Student: Which surface of the target does this nanobody cover?

The target is an archaeal Halobacterial output domain-containing protein: MSQHQDNELEKTPGYTTETELVRRYDRPVKVSDAVTSTVTEAIDQWSELSTSPPLWEFVDADKLDGLFKTKANDDSTFRPSVEFNFQGCRVVVLYGPSIRVIIDRYP

The starting binder is: QVQLVESGGGLVQAGDSLRLSCAASGRLDDDDAIGWFRQALGKEREFVAVILIKGGVKYYTDSVKGRFTISRDNAKNTVYLQMNSLKPEDTAVYYCARSKEGFNPDFELESEYTYWGQGTQVTVSS

Predicted structure:
Amino acid sequence: MSQHQDNELEKTPGYTTETELVRRYDRPVKVSDAVTSTVTEAIDQWSELSTSPPLWEFVDADKLDGLFKTKANDDSTFRPSVEFNFQGCRVVVLYGPSIRVIIDRYP
Amino acid sequence: QVQLVESGGGLVQAGDSLRLSCAASGRLDDDDAIGWFRQALGKEREFVAVILIKGGVKYYTDSVKGRFTISRDNAKNTVYLQMNSLKPEDTAVYYCARSKEGFNPDFELESEYTYWGQGTQVTVSS
Repeated sequence: MSQHQDNELEKTPGYTTETELVRRYDRPVKVSDAVTSTVTEAIDQWSELSTSPPLWEFVDADKLDGLFKTKANDDSTFRPSVEFNFQGCRVVVLYGPSIRVIIDRYP
Repeated sequence: QVQLVESGGGLVQAGDSLRLSCAASGRLDDDDAIGWFRQALGKEREFVAVILIKGGVKYYTDSVKGRFTISRDNAKNTVYLQMNSLKPEDTAVYYCARSKEGFNPDFELESEYTYWGQGTQVTVSS
């Protein structure tokens, strides 16, 4: 078993509260696909959110995916995370053994 | 003229806060990014944070996550770096920089930035 195999740490689905929706995605998965899936669930859960305008008209999916292709080549120091606002919610992407997407309804 | 002007640096004590400003004289397009870098005495200049103009997407180096917040005032062509819970190791000259055209998402690389401010000194005493 190699130290590189961290995928067991992030197997379970996330959680949802009145104010937060958290989902975890095992790699390989595109960050943009993980964000799409999580935002879609938030739109279904919270009535003030809508599909219009589309998420990817607001945030550049290719640039988002590209942020996580950059490496420091030092595993102890490379911890990329990204945040943006969408329709009043704060969206945070944490990149690690799995991808975790957090949507905070009332940031 | 395409200029970036930093302000807001100073001498503070550990635990204090400061807000840096980066005022851009030129127009910022949706393809632009504004980054903050810092250089401590005797060290290489290092990436701190970046904001993508389209969507306000923000990215931070690990050592400042949870303490620093990058933001933009859409009306003023100004990007801010709010620095909370400052530590002596945050002591550096802080630079803002504007991305080049055809921007590669390697936002941590200085070579991806064309225009640089003059820098503002932040000194955090213990």

Tutor: It covers a strand and the neighbouring helices and loops. Numbering each chain sequentially, binder Lys58 in CDR2 pairs backbones with target Glu83, while binder Val57 rests against target Val59 and Phe84. CDR3 reaches target Gly66, Leu67 and Thr70. All structures and outcomes here are computed, not measured.

Student: Would you expect Gly55Tyr+Tyr59Asn+Asp106Gln to loosen the binder's hold?

Tutor: Yes, the predicted hold is far looser, with no reliable pose. Binder Tyr59 originally lies against target Pro80, Ser81 and Val82. Small, polar asparagine may cover that patch poorly, but the other mutations could also be responsible.

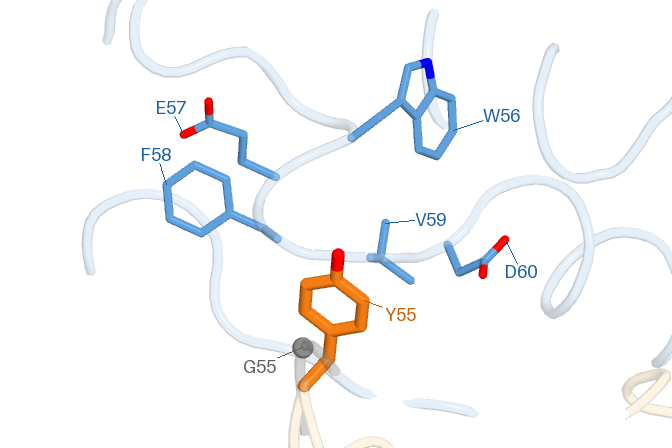
Gly55Tyr near target Phe58 and Val59, with the old side chain gray, the new orange and target residues blue. Throughout, dashed lines are the polar contacts of just the one model drawn; the text counts only contacts that most of the models share.

Student: Does Val57Ile+Lys58Leu+Ser111Asn do anything to binding?

Tutor: Yes, it weakens predicted binding. Binder positions 57 and 58 start at the target strand, and Ser111 has no lasting contact. The mutant's placement is too uncertain to show why it suffers.

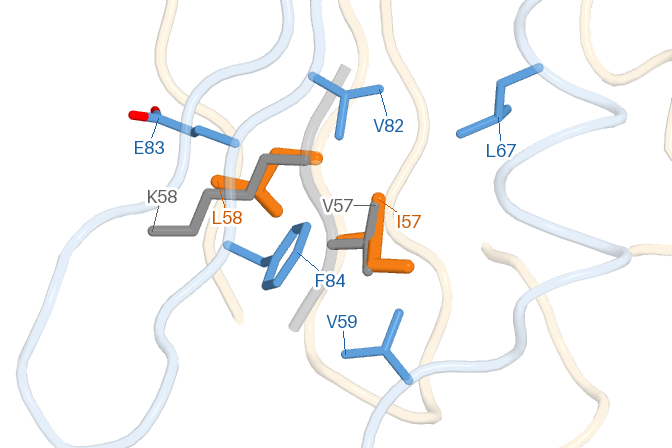
Val57Ile+Lys58Leu beside target Val59, Glu83 and Phe84.

Student: Should I worry about Val57Ile+Lys58Leu+Tyr113Gly?

Tutor: No, it should enhance binding greatly, and it becomes the working design. Binder Ile57 and Leu58 keep their predecessors' contacts. Binder Tyr60 gains a backbone hydrogen bond with target Ser81, extending the strand pairing. Binder Leu52 takes over from Phe107 against target Leu67, and binder Pro105 shifts from target Gly66 to Phe78.

Only the third mutation distinguishes this mutant from the previous one. Neither position 111 nor 113 steadily touches the target, so the difference may be indirect, perhaps through CDR3's shape.

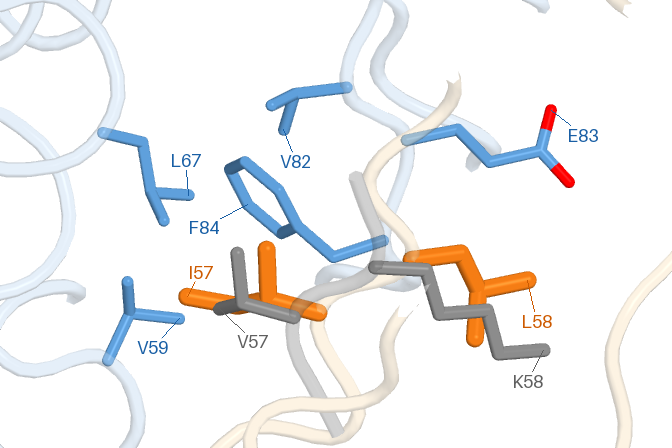
Val57Ile+Lys58Leu with target Val59, Leu67, Glu83 and Phe84.

Student: How does Gly56Asp compare with the working design?

Tutor: It outperforms it in predicted affinity and becomes the new working design. Like glycine, aspartate only grazes target Glu83 and Phe84, but binder Val50 now meets target Leu67. Aspartate is comfortable in turns and may steady CDR2, though the contacts don't establish that.

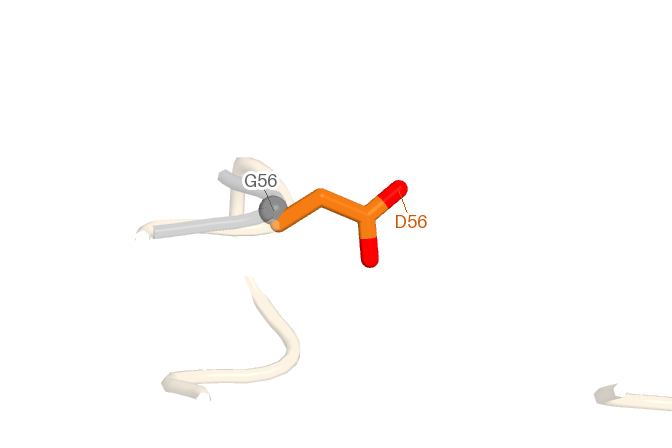
Gly56Asp, with no target residue close enough to draw.

Student: Would you expect Asp56Val+Leu58Val+Asn104Ser to loosen the hold?

Tutor: Yes, drastically, according to the model, which finds no dependable pose. Valine may disturb the CDR2 turn at 56, or be too short to replace Leu58 against target Glu83. Neither effect is separable from the change at 104.

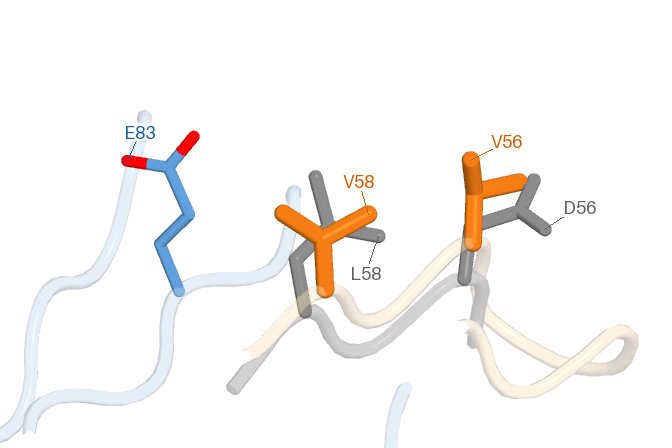
Leu58Val+Asp56Val near target Glu83.

Student: Does Leu58Ile do anything to binding?

Tutor: Yes, it sharply weakens predicted binding. Position 58 loses its backbone bond and packing with target Glu83. Binder Tyr60 lets go of target Ser81 and Glu83, and binder Tyr59 loses a hydrogen bond to target Leu67's backbone. Isoleucine is leucine's size but branches nearer the backbone, so shape probably matters here.

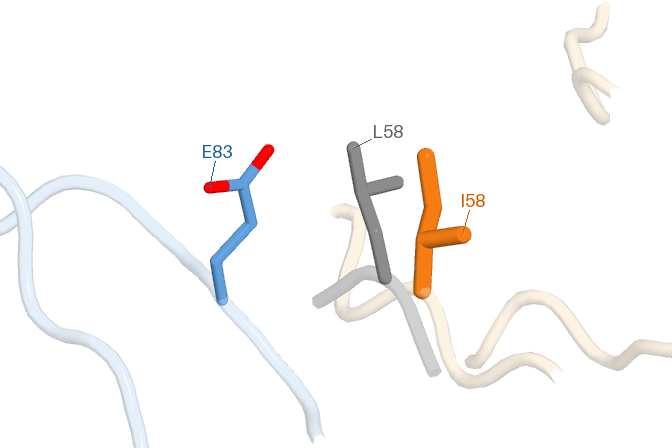
Leu58Ile beside target Glu83.

Student: Is Asp56Leu+Tyr59Asn+Pro105Tyr cause for concern?

Tutor: Yes, binding is predicted to worsen greatly, with no convincing placement. In the working design, binder Tyr59 and Pro105 both nestle against target Leu67 and Phe68. Replacing both plausibly spoils that hydrophobic fit, although Asp56Leu may contribute.

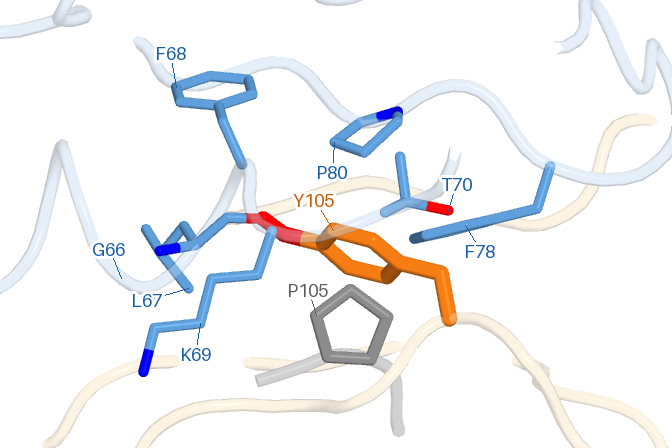
Pro105Tyr among target Leu67, Phe68, Thr70 and Phe78.

Student: How does Gly55Leu+Leu58Phe+Lys100Arg compare?

Tutor: It falls far short in predicted affinity, and its pose is unresolved. Every mutation adds bulk: at 55 near target Phe58, at 58 against target Glu83, and at 100, whose backbone bonds to target Lys63. Crowding is possible at any of them.

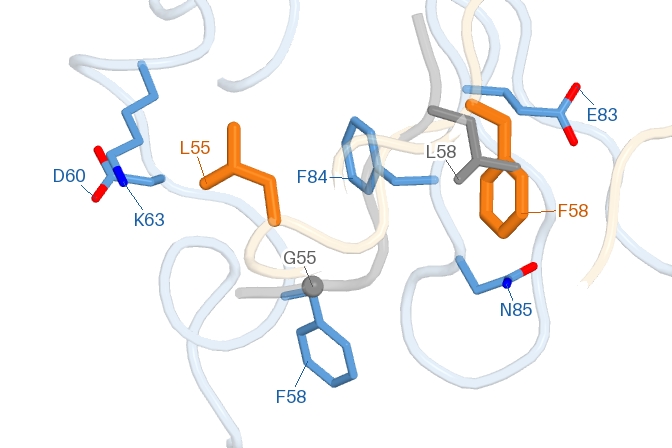
Leu58Phe+Gly55Leu near target Phe58, Glu83 and Phe84.

Student: Would you expect Gly102Gln+Phe103Gln+Pro105Tyr to loosen the hold?

Tutor: Yes, the modelled hold loosens. Binder Pro105 fits against target Leu67 through Thr70 and Phe78, whereas tyrosine merely brushes target Asp62. Neither glutamine makes steady contact, and the hydrogen bonds to target Lys63 from binder Lys100 and to target Thr70 from binder Asp106 disappear. Together the mutations seem to displace CDR3.

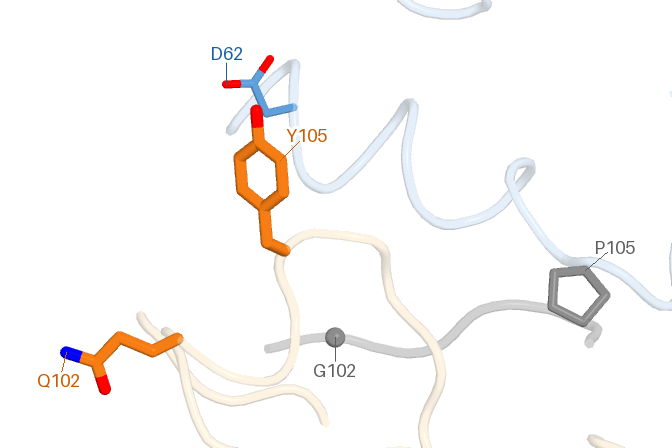
Pro105Tyr+Gly102Gln near target Asp62, with the old binder laid onto the new pose.

Student: Does Leu28Ile+Leu58Thr+Glu101Asp do anything to binding?

Tutor: Yes, predicted binding becomes much weaker. Binder Thr58 keeps the backbone bond to target Glu83, but both it and Tyr60 stop packing there. Positions 28 and 101 remain peripheral. The backbone bond alone may be insufficient, though threonine's effect isn't isolated.

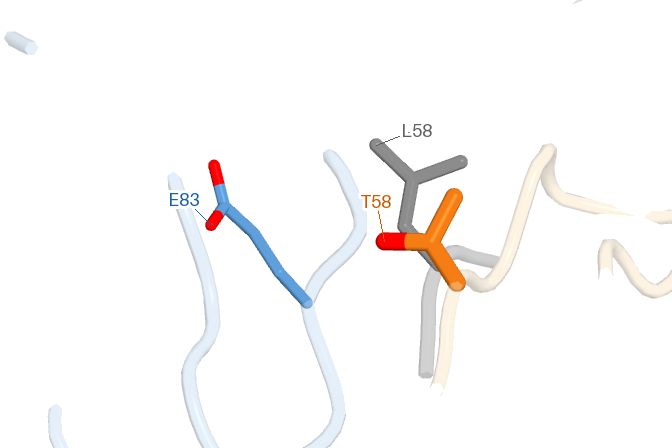
Leu58Thr beside target Glu83.

Student: Should I worry about Leu58Asn?

Tutor: Yes, the prediction is far worse. Asparagine only skims the target strand, and binder Tyr60 detaches from target Ser81 and Glu83. Binder Lys54 gains contacts with target Trp56, Glu57 and Asp60, evidently without compensating. Asparagine branches where leucine does but is polar, suggesting that position 58 needs hydrocarbon as well as shape.

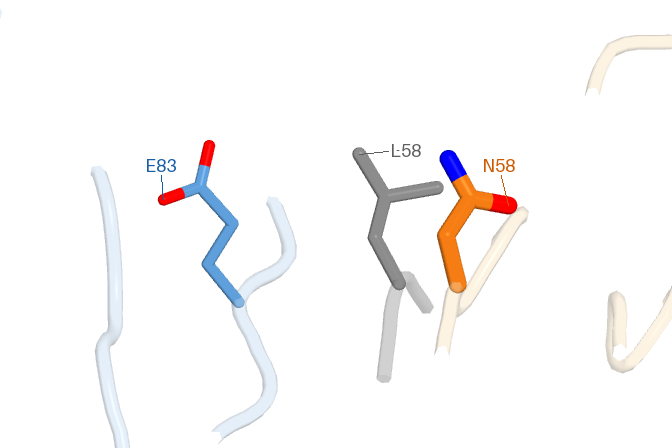
Leu58Asn beside target Glu83.

Student: How does Gly55Val+Glu101Arg+Gly102Asp compare?

Tutor: Its computed affinity falls well short. Binder position 55 moves from near target Phe58 and Phe84 toward Asp60 and Lys63, while binder Lys54 leaves target Phe58. Positions 101 and 102 lose their faint contact with target Lys63. Replacing two flexible glycines may distort both loops.

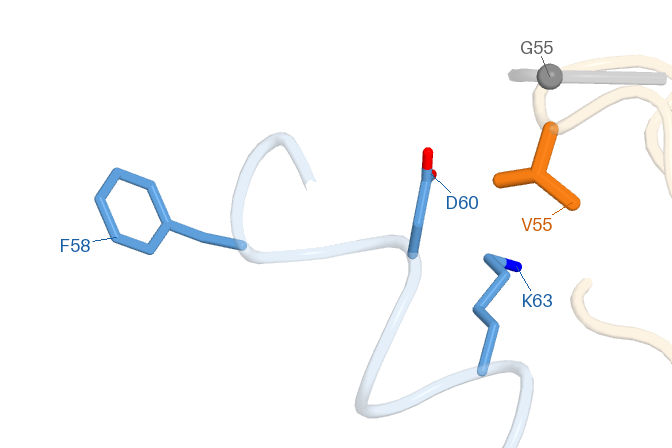
Gly55Val near target Phe58, Asp60 and Lys63.

Student: Would you expect Glu110Arg to loosen the hold?

Tutor: No, the predicted hold is about the same, so the working design stays. Neither side chain steadily touches the target, which probably explains why reversing the charge matters so little.

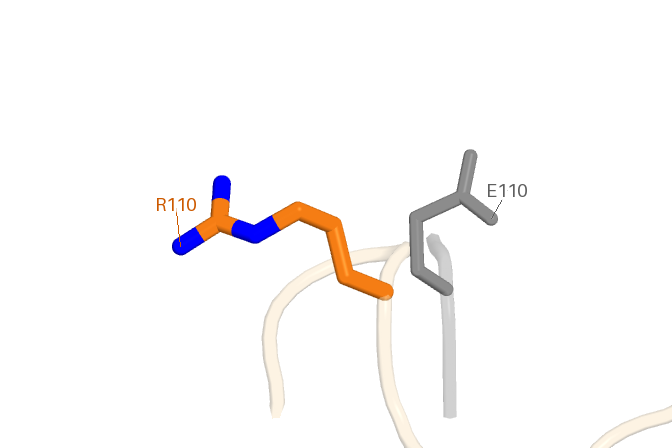
Glu110Arg, with no target residue within drawing range.

Student: Does Asn104Tyr do anything to binding?

Tutor: Not really, it's neutral in the model and isn't kept. Tyrosine settles against target Gly66 and Lys69, which asparagine only brushes. More contact doesn't necessarily make a better design.

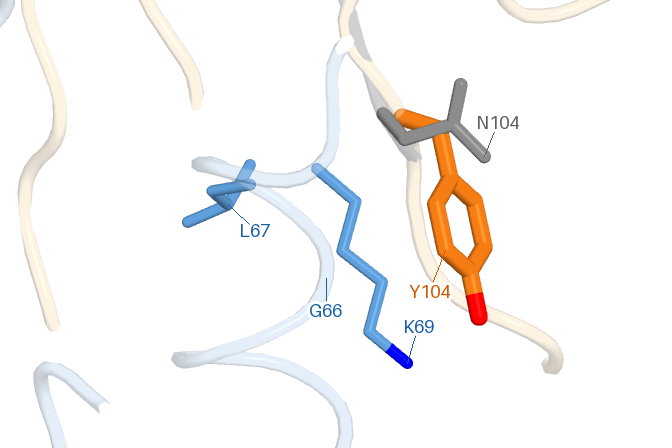
Asn104Tyr beside target Gly66, Leu67 and Lys69.

Student: Is Leu52Met+Lys100Arg+Asp106Pro cause for concern?

Tutor: Yes, binding is expected to suffer badly. Binder Asp106 hydrogen-bonds to target Thr70 and the Lys71 backbone. Proline, which lacks a polar side chain, rests on target Ala72 instead. Binder Met52 misses target Leu64, and Arg100 loses the bond to target Lys63. Any of these losses could contribute.

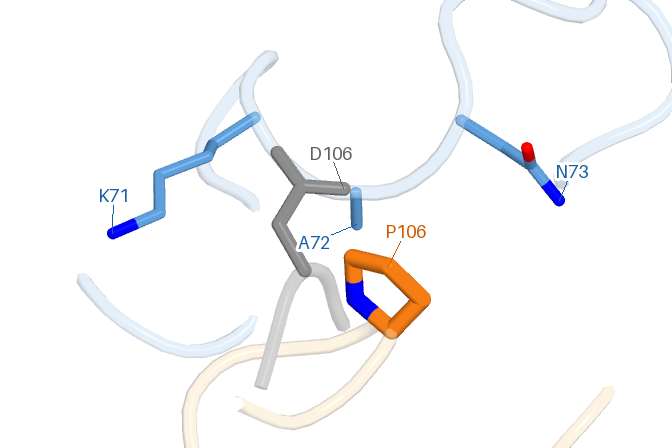
Asp106Pro near target Lys71, Ala72 and Asn73, with the old binder laid onto the new pose.

Student: How does Asn104Gln compare?

Tutor: It closely matches the working design in predicted affinity and isn't carried forward. Glutamine reaches target Gly66 and Lys69 just as tyrosine does, suggesting a tolerant edge of the interface.

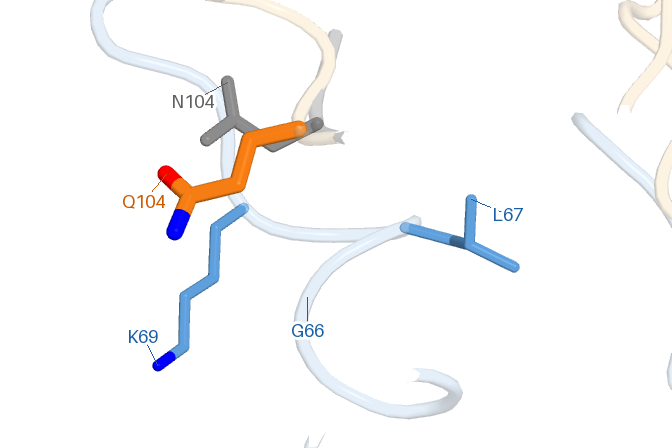
Asn104Gln beside target Gly66, Leu67 and Lys69.

Student: Would you expect Lys54Gly+Asp56Glu+Asn104Ile to loosen the hold?

Tutor: Yes, the predicted hold is far weaker, and no trustworthy pose emerges. Glycine removes the binder side chain that leans on target Phe58, a plausible cost, but the other mutations cannot be cleared.

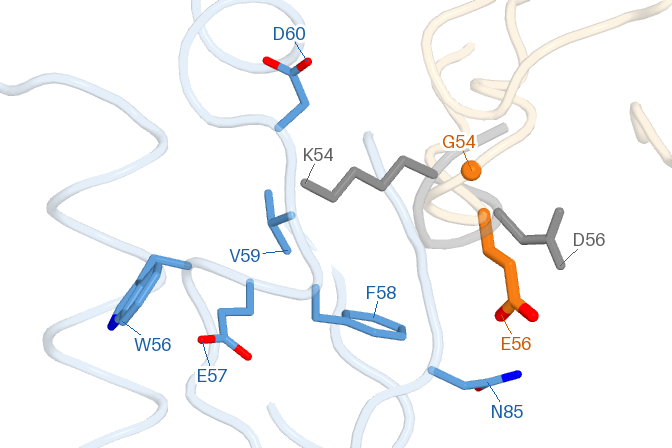
Lys54Gly+Asp56Glu near target Phe58 and Val59, with the mutant laid onto the earlier design's pose.

Student: Which design comes out best overall?

Tutor: The one carrying Gly56Asp+Val57Ile+Lys58Leu+Tyr113Gly, with a confidently modelled interface and predicted binding far better than at the start.

Its sequence is: QVQLVESGGGLVQAGDSLRLSCAASGRLDDDDAIGWFRQALGKEREFVAVILIKGDILYYTDSVKGRFTISRDNAKNTVYLQMNSLKPEDTAVYYCARSKEGFNPDFELESEGTYWGQGTQVTVSS

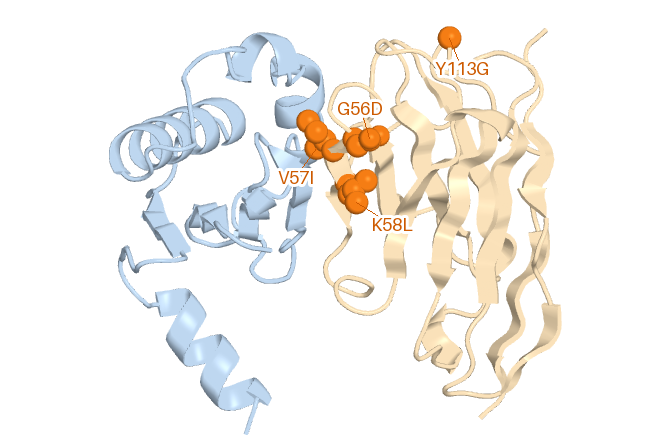
The final complex, with the target pale blue, the binder pale orange and side chains that differ from the start as orange spheres.

Student: So what does this target want from a binder?

Tutor: The predictions favor a CDR2 strand paired with the target's, through binder Leu58 to target Glu83 and binder Tyr60 to target Ser81. Leucine suits position 58, where isoleucine and asparagine each cost dearly on their own.

They also favor hydrophobic cover: binder Ile57 on target Val59 and Phe84, and binder Val50, Leu52, aromatic Tyr59 and compact Pro105 around target Leu67. Binder Asp106 supplies a polar anchor at target Thr70 and Lys71. Aspartate beats glycine at binder position 56 despite little contact, while positions 104 and 110 tolerate the single mutations tried.

Avoid swapping Leu58 for polar side chains or ones that branch next to the backbone. Be wary of enlarging binder Gly55 or replacing Tyr59, Pro105 or Asp106, though that evidence comes only from combined mutations.